Mutating a minibinder against a Bacteroidota nuclear pore complex subunit

The starting design was a 65-residue helical minibinder that sat against its target mainly through its second and third helices. The target was a nuclear pore complex subunit from an unclassified Bacteroidota organism, possibly just one domain of it. Every statement about binding here traces back to a prediction, with structures and outcomes alike computed rather than measured.

Target sequence: MDVLNLKGTDDTPTIVLNAEEKVFNISGRSLPEDAASFYNPVLTWLDDFATTQSGVAMKFEVKLEYFNTASSKLLLDIFSKLESINSNNGNSVNLEWYYEDDDEDMMEAGEEYSELVELNFTLKQY

Starting design: SEAEELFREIAAQRERLEREFPIFFRLAREYFERWEEEGIRDPEERADAIDVFRRVLEAARRRLQ

Computed backbone of the complex, before any changes:
């Protein structure tokens, strides 16, 4: 599989998806003008992963300082792809949701997602 | 339709869902508002709305249990 490596900006997160090195990370700020276009490569990558990989224990890290409403839907779409990966081909997914010590809003967002998706969610304070 | 039925269930619990699931209640409402303005004719977009509606309602049911 090819590596997906998107360099973050002030308004878009850094995204690294590398099956060989087992790095799966979204970090930074998510305020894309067109969230669907921005995240489409991620969704495509995950579809390819689901059809080509097996027996992988995936640790998927989300460390967002902020995300807008449009990104909320695309994050759900990403997590839905992860549900499928977690259920097939002997793969497993542990989703790690990071939030800053005093960021109650980000902690509560992680709790909300953890109740809407069928994945192991680990909320990690930093 | 299935989407209309799920939306009515969300609307019936509006105050609770908005308090407990603010992110996902807002997503469900945005689909409803587009529906009322022009409808959702794209099958893929309609399927997305149904998925969001189902997830919110299922999460809400689990909290009551």
């Amino acid at each position: 599989m090819d590596v997906l490596n998107l360099k973050g900006t002030d308004d878009t997160p850094t995204i690294v998806l590398n099956a060989e090195e087992k790095v799966f990370n979204i970090s930074g700020r998510s305020l894309p003008e067109d969230a669907a276009s921005f995240y489409n490569p991620v969704l495509t990558w995950l579809d390819d992963f689901a059809t080509t990989q097996s027996g992988v224990a995936m640790k998927f890290e989300v460390k967002l300082e902020y995300f807008n409403t449009a990104s909320s839907k695309l994050l759900l779409d990403i997590f839905s792809k992860l549900e499928s990966i977690n259920s097939n081909n002997g793969n497993s997914v542990n989703l790690e949701w990071y939030y800053e010590d005093d960021d109650e809003d980000m902690m509560e967002a992680g709790e909300e997602y953890s109740e809407l998706v069928e994945l192991n969610f680990t909320l990690k304070q930093y | 339709s299935e989407a209309e039925e799920l939306f009515r269930e969300i609307a019936a619990q509006r105050e609770r869902l908005e308090r407990e699931f603010p992110i996902f209640f807002r997503l469900a409402r945005e689909y409803f508002e587009r529906w009322e303005e022009e409808g959702i004719r794209d099958p893929e977009e309609r399927a997305d709305a149904i998925d969001v509606f189902r997830r919110v309602l299922e999460a809400a049911r689990r909290r009551l249990q």

The binder's Phe21, Ile23 and Phe24 gathered around the target's Glu112 and a nonpolar patch formed by Leu76, Ala109, Tyr113 and Leu116. Binder residues Leu27, Tyr31, Asp48 and Val52 met the target's Lys73, while Arg55, Arg62 and Arg63 on the third helix made polar contacts. Each step put one mutation into the incumbent, the best design up to that point.

The first step was F24L, and binding-wise the variant was predicted to be impaired. Phe24, on the binder's second helix, had rested against the target's Leu76, Glu112, Tyr113 and Leu116. Leucine kept the backbone hydrogen bond to Glu112 and most of the packing but no longer reached Leu76, suggesting that this patch needed the larger ring to fill it.

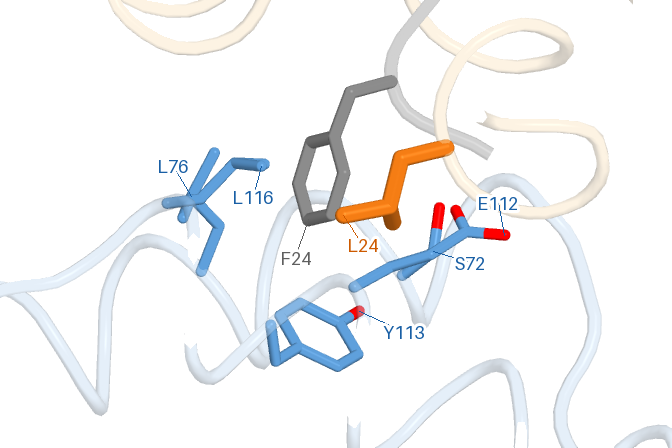
F24L beside target residues Ser72, Leu76, Glu112, Tyr113 and Leu116, with the old side chain gray, the new one orange and the target's residues blue. Dashes in these pictures mark polar contacts in a single prediction; the text goes by what most predictions agree on, which may be fewer bonds.

The binder bearing R55E was predicted to stick far worse than the incumbent. From the third helix, Arg55 had lain against the target's Leu76, hydrogen-bonded to Ser80 and the Leu116 backbone, and formed a salt bridge with Glu83. The variant could not be placed reliably, so its contacts were unknown, but glutamate cannot donate those hydrogen bonds and would probably repel Glu83.

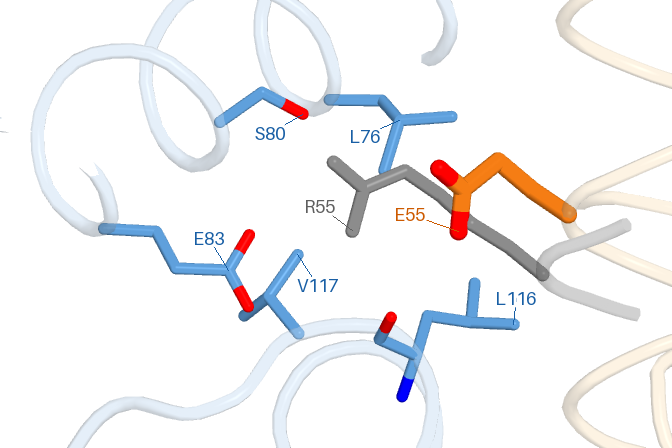
R55E with target residues Leu76, Ser80, Glu83, Leu116 and Val117.

In comparison to the incumbent, the binder carrying E20L showed a loss of predicted affinity. Glu20, at the end of the binder's first helix, had no consistent contact with the target, and leucine only grazed the target's Glu112. The binder's Arg26 and Leu27 also lost packing against Thr69 and Ser72, respectively, although its Asp48 settled against Lys73. A slight shift in pose may have been responsible.

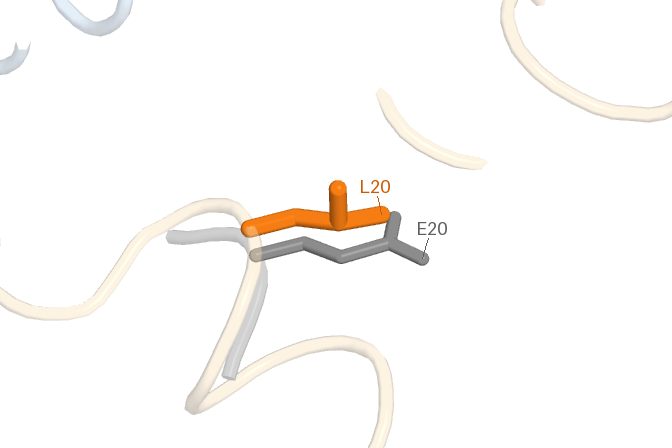
Close-up of E20L, with no target residue near enough to draw.

With F21I, modelled binding was severely impaired. Phe21, in the loop before the binder's second helix, had covered the target's Glu112 and Leu116. No trustworthy pose emerged for the variant, so it is only a guess that a shorter, branched side chain could not replace the broad nonpolar ring.

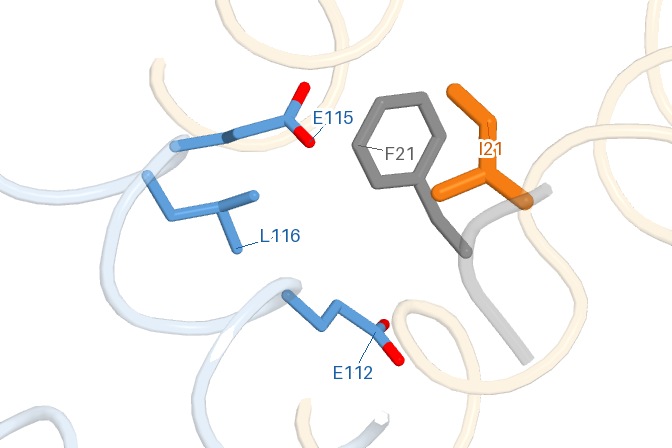
F21I laid onto the earlier design's pose, with target residues Glu112, Glu115 and Leu116.

The R41E binder was expected to stick better than the incumbent, and took its place. Neither arginine nor glutamate at this loop position made steady contact with the target. Elsewhere, the binder's Arg55 gained packing against Leu116, its Asp48 was no longer close to the like-charged Asp77, and its Leu27 left Ser72. Any benefit was presumably indirect.

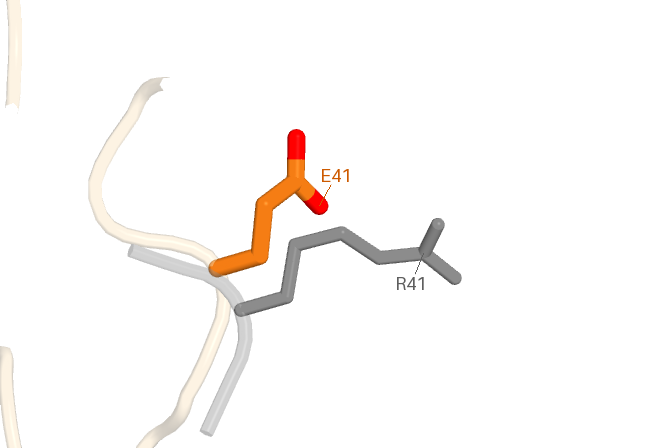
Close-up of R41E, with no target residue near enough to draw.

Next came V56L, which brought a gain in computed affinity and was kept alongside R41E. Valine and leucine at this position on the third helix both only brushed the target's Leu116. The longer side chain may have filled space better near that nonpolar residue, but the contacts did not explain the gain.

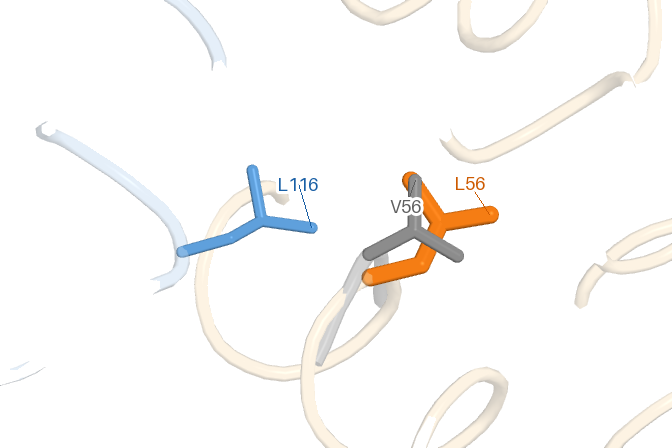
V56L with the target's Leu116.

For F32L, predicted binding was improved, and the mutation joined R41E and V56L in the incumbent. Neither side chain at this second-helix position engaged the target consistently, yet the interface shifted. The binder's Pro22 now met Glu108, and its Ile23 met Asp105 and Glu108. In exchange, Phe21 lost packing against the target's Leu116, Ile23 against Phe67, and Phe24 against Glu112. The smaller residue may have let the helix settle differently.

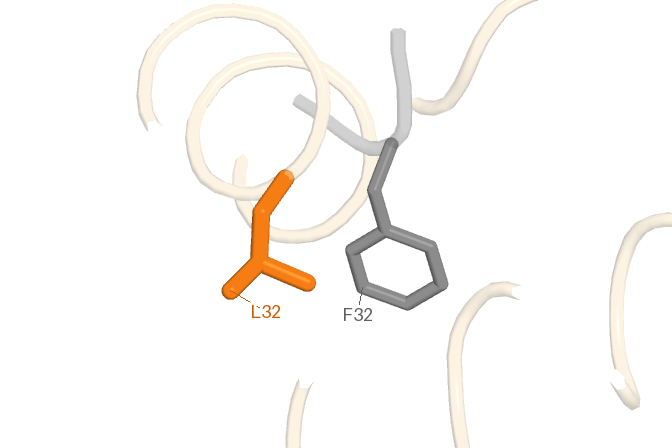
Close-up of F32L, with no target residue near enough to draw.

In the model, the binder bearing L27D stuck far worse than the incumbent. Leu27, on the second helix, had nestled against the target's Thr69 and Lys73, whereas aspartate made only a hydrogen bond to Ser72. Losing nonpolar contact and bringing a charge into that space probably cost more than the new bond returned.

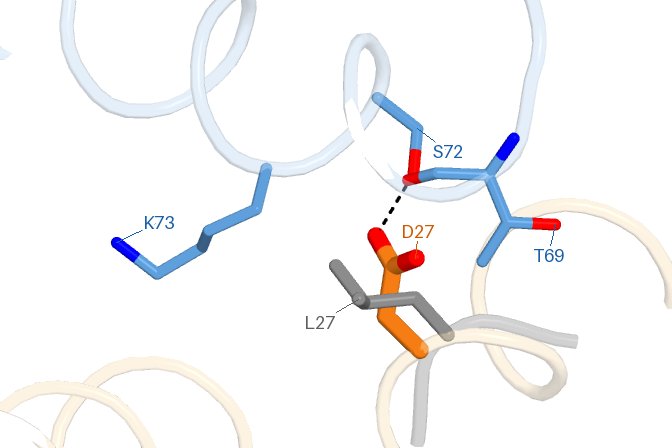
L27D with target residues Thr69, Ser72 and Lys73.

The binder carrying R63K showed a large loss of predicted affinity. Like arginine, lysine at this position near the end of the third helix formed a salt bridge with the target's Glu115. However, the contacts that binder residues Pro22 and Ile23 had gained with Glu108 and Asp105 disappeared. Phe21 and Arg55 instead packed against the target's Leu116, and Phe24 against Glu112, much as before F32L. Positive charge alone was apparently not enough to hold the newer arrangement.

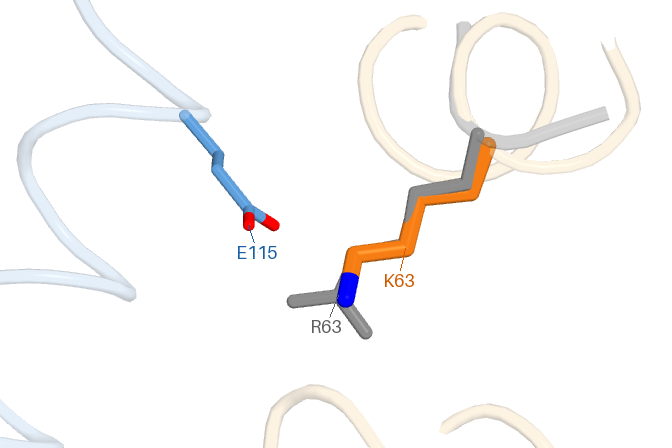
R63K with the target's Glu115.

Binding-wise, the V52M variant was computed to be badly impaired. Val52, on the third helix, had touched the target's Lys73, and methionine extended to Leu76 as well. Despite this added contact, the interface slipped back just as it had with R63K. The longer side chain may have crowded the space and nudged the binder over.

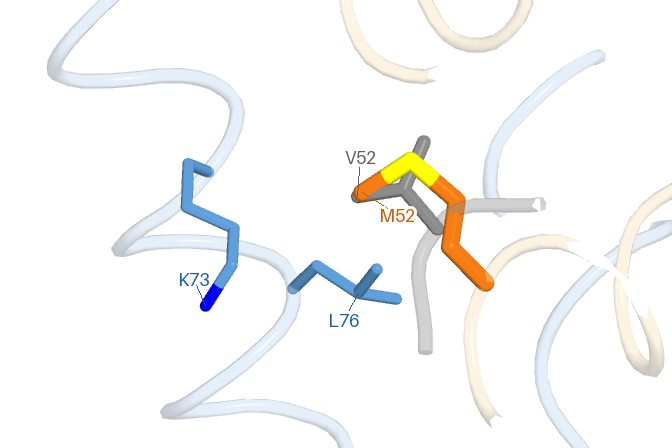
V52M with target residues Lys73 and Leu76.

With E20R, the binder was predicted to stick less well than the incumbent. Glu20 by now lay just within reach of the target's Glu108 and Glu112. Arginine formed a salt bridge with Glu115, and the binder's Leu56 gained packing against Leu116, so the contacts did not account for the loss. Since leucine had also fared worse here, glutamate may have mattered to the binder's own structure.

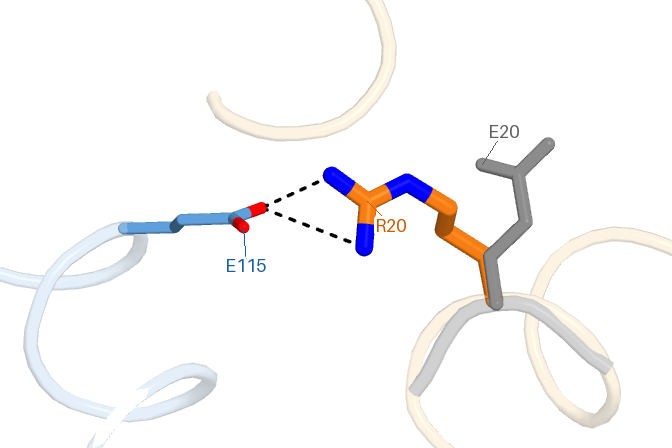
E20R with the target's Glu115.

Relative to the incumbent, R63G caused a steep drop in modelled affinity. Glycine gave up the salt bridge to the target's Glu115, and the interface rearranged as it had with lysine. Because lysine kept the bridge and also fared far worse, the position seemed to depend on arginine's particular reach or hydrogen-bonding geometry.

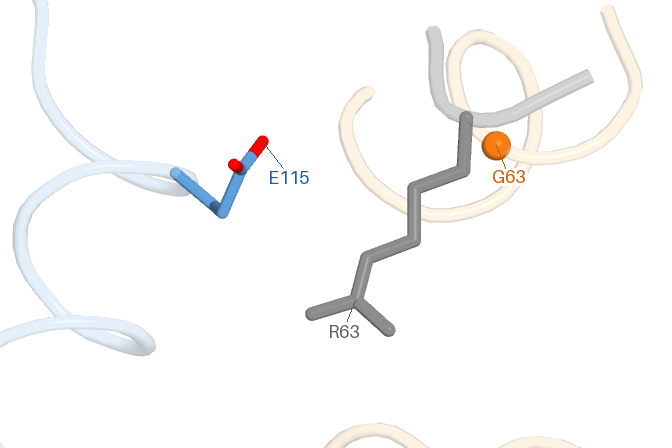
R63G with the target's Glu115.

Predicted binding of the P22N variant was heavily impaired. Pro22, in the loop leading into the second helix, had leaned against the target's Glu108. Asparagine traded this for a backbone hydrogen bond to Glu112, and the neighbouring Ile23 lost touch with the target's Asp105. Proline's rigidity probably helped hold this turn in shape.

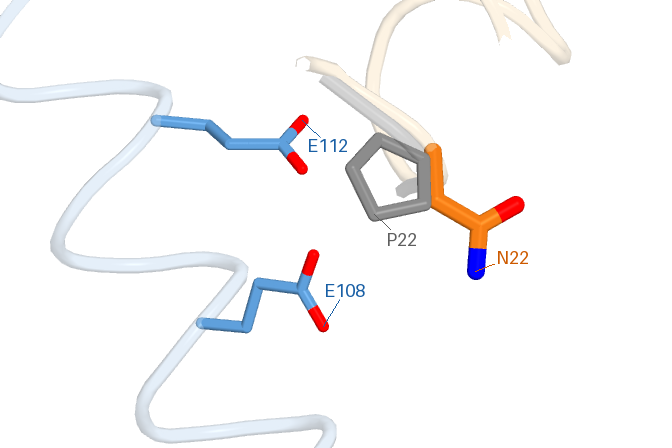
P22N with target residues Glu108 and Glu112.

The binder bearing L27G was expected to stick worse than the incumbent. Where leucine had packed against the target's Thr69 and Lys73, glycine only skimmed Thr69 and Ser72. The binder's Glu30 also lost contact with Thr69, though its Leu56 gained contact with Leu116. The penalty was smaller than with aspartate, suggesting that a gap here was harmful and a negative charge more so.

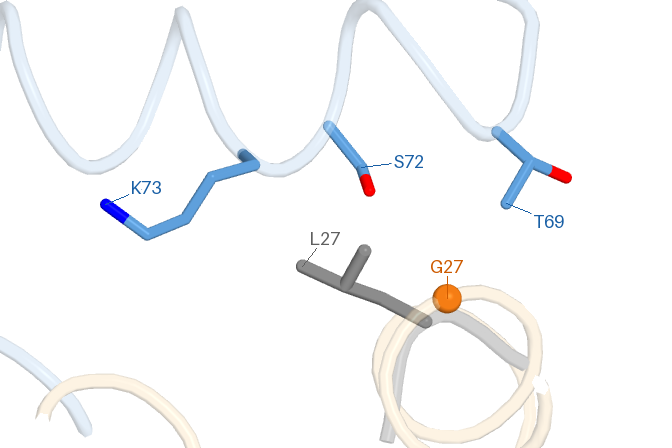
L27G with target residues Thr69, Ser72 and Lys73.

The binder carrying R26I showed essentially no change in predicted affinity, and the mutation was not kept. Arg26, on the second helix, had hydrogen-bonded to the target's Thr69 in the starting design but now only grazed Thr69 and Asp105. Isoleucine likewise just brushed Thr69, so there was probably little to lose.

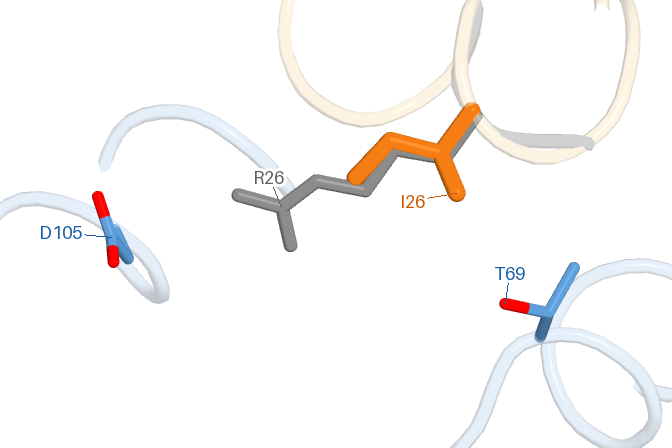
R26I with target residues Thr69 and Asp105.

For F21H, computed binding was greatly impaired. Histidine kept phenylalanine's contact with the target's Glu112 and added Glu115. The binder's Arg26 regained its hydrogen bond to Thr69, and Phe24 and Arg55 gained packing, but Pro22 and Ile23 lost their hold on Glu108 and Asp105. Taken with F21I, this suggested that the position needed a ring both large and nonpolar.

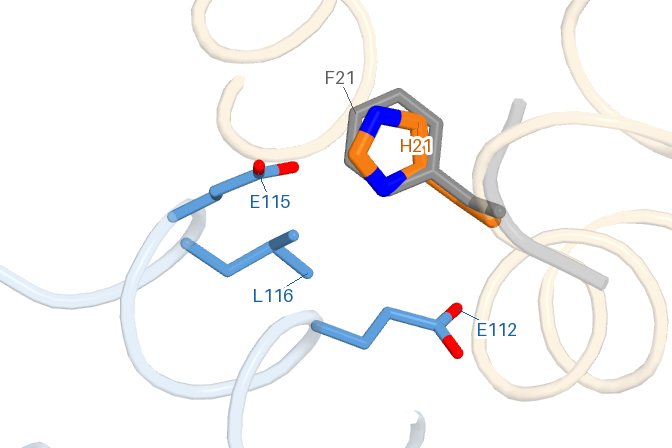
F21H with target residues Glu112, Glu115 and Leu116.

The I23R binder was predicted to stick about as well as the incumbent, which stayed in place. At the start of the second helix, arginine preserved isoleucine's packing against the target's Asp105, Glu108, Ala109 and Glu112, along with the backbone hydrogen bond to Glu112. It added salt bridges to Asp105 and Glu108, while the binder's Pro22 lost contact with Glu108. That loss, or the cost of stripping water from charged groups, may have cancelled the benefit.

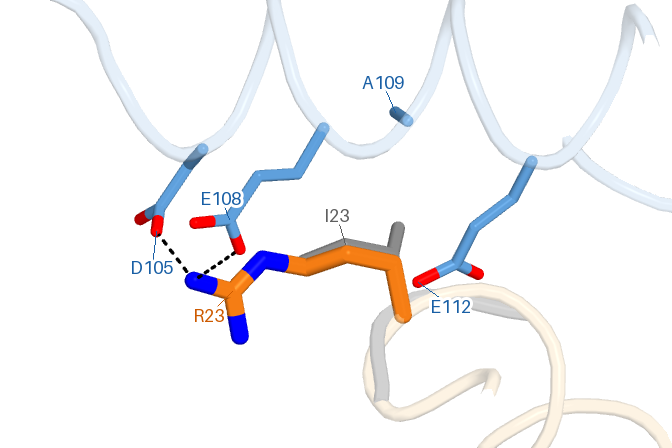
I23R with target residues Asp105, Glu108, Ala109 and Glu112.

Against the incumbent, D48S brought a loss of modelled affinity. Asp48, on the third helix, had lain against the target's Lys73 and formed a salt bridge with it, despite the like charge of Asp77 nearby. Serine hardly reached Lys73, and the binder's Pro22 and Ile23 again came away from Glu108 and Asp105. The bridge was apparently worth more than relief from the repulsion.

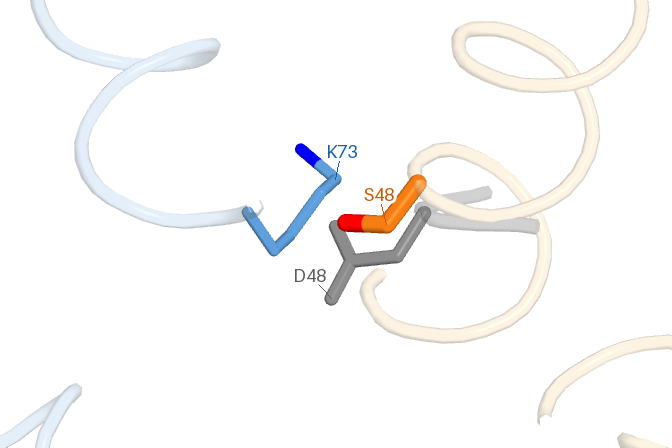
D48S with the target's Lys73.

The best design overall carried F32L, R41E and V56L. It had a confidently modelled interface and was predicted to bind far better than the starting design, although none of these mutations was at a main contact position.

Final design: SEAEELFREIAAQRERLEREFPIFFRLAREYLERWEEEGIEDPEERADAIDVFRRLLEAARRRLQ

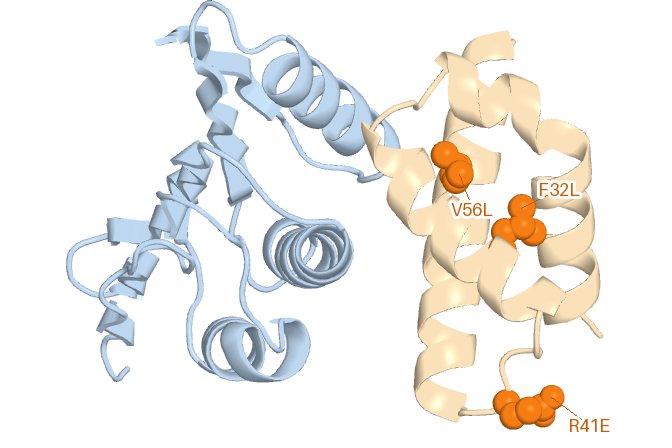
The whole final complex, with the target pale blue, the binder pale orange and the side chains that differ from the start as orange spheres.

For this target, the predictions favored a nonpolar centre flanked by well-placed charges. On the binder, that meant Phe24 over the target's Leu76, Tyr113 and Leu116, Phe21 against Glu112, a rigid Pro22 beside Glu108, and Leu27 and a compact Val52 against Lys73. The preferred charges were Arg55 toward the target's Ser80 and Glu83, Arg63 toward Glu115, and Asp48 toward Lys73. Binder residues Asp51 and Arg62 also formed salt bridges, to Lys73 and Glu118 respectively, but were never varied. Positions 23 and 26 accepted either isoleucine or arginine, and the gains came from indirect or marginal positions, with Leu32, Glu41 and Leu56.

The predictions went against smaller or more polar side chains at binder positions 21 and 24, an acid at 27 or 55, glycine at 27, methionine at 52, serine at 48, and the replacements tried for Glu20, Pro22 and Arg63. An added contact or salt bridge was not enough by itself, and the favored designs were those that preserved the fit of the whole interface.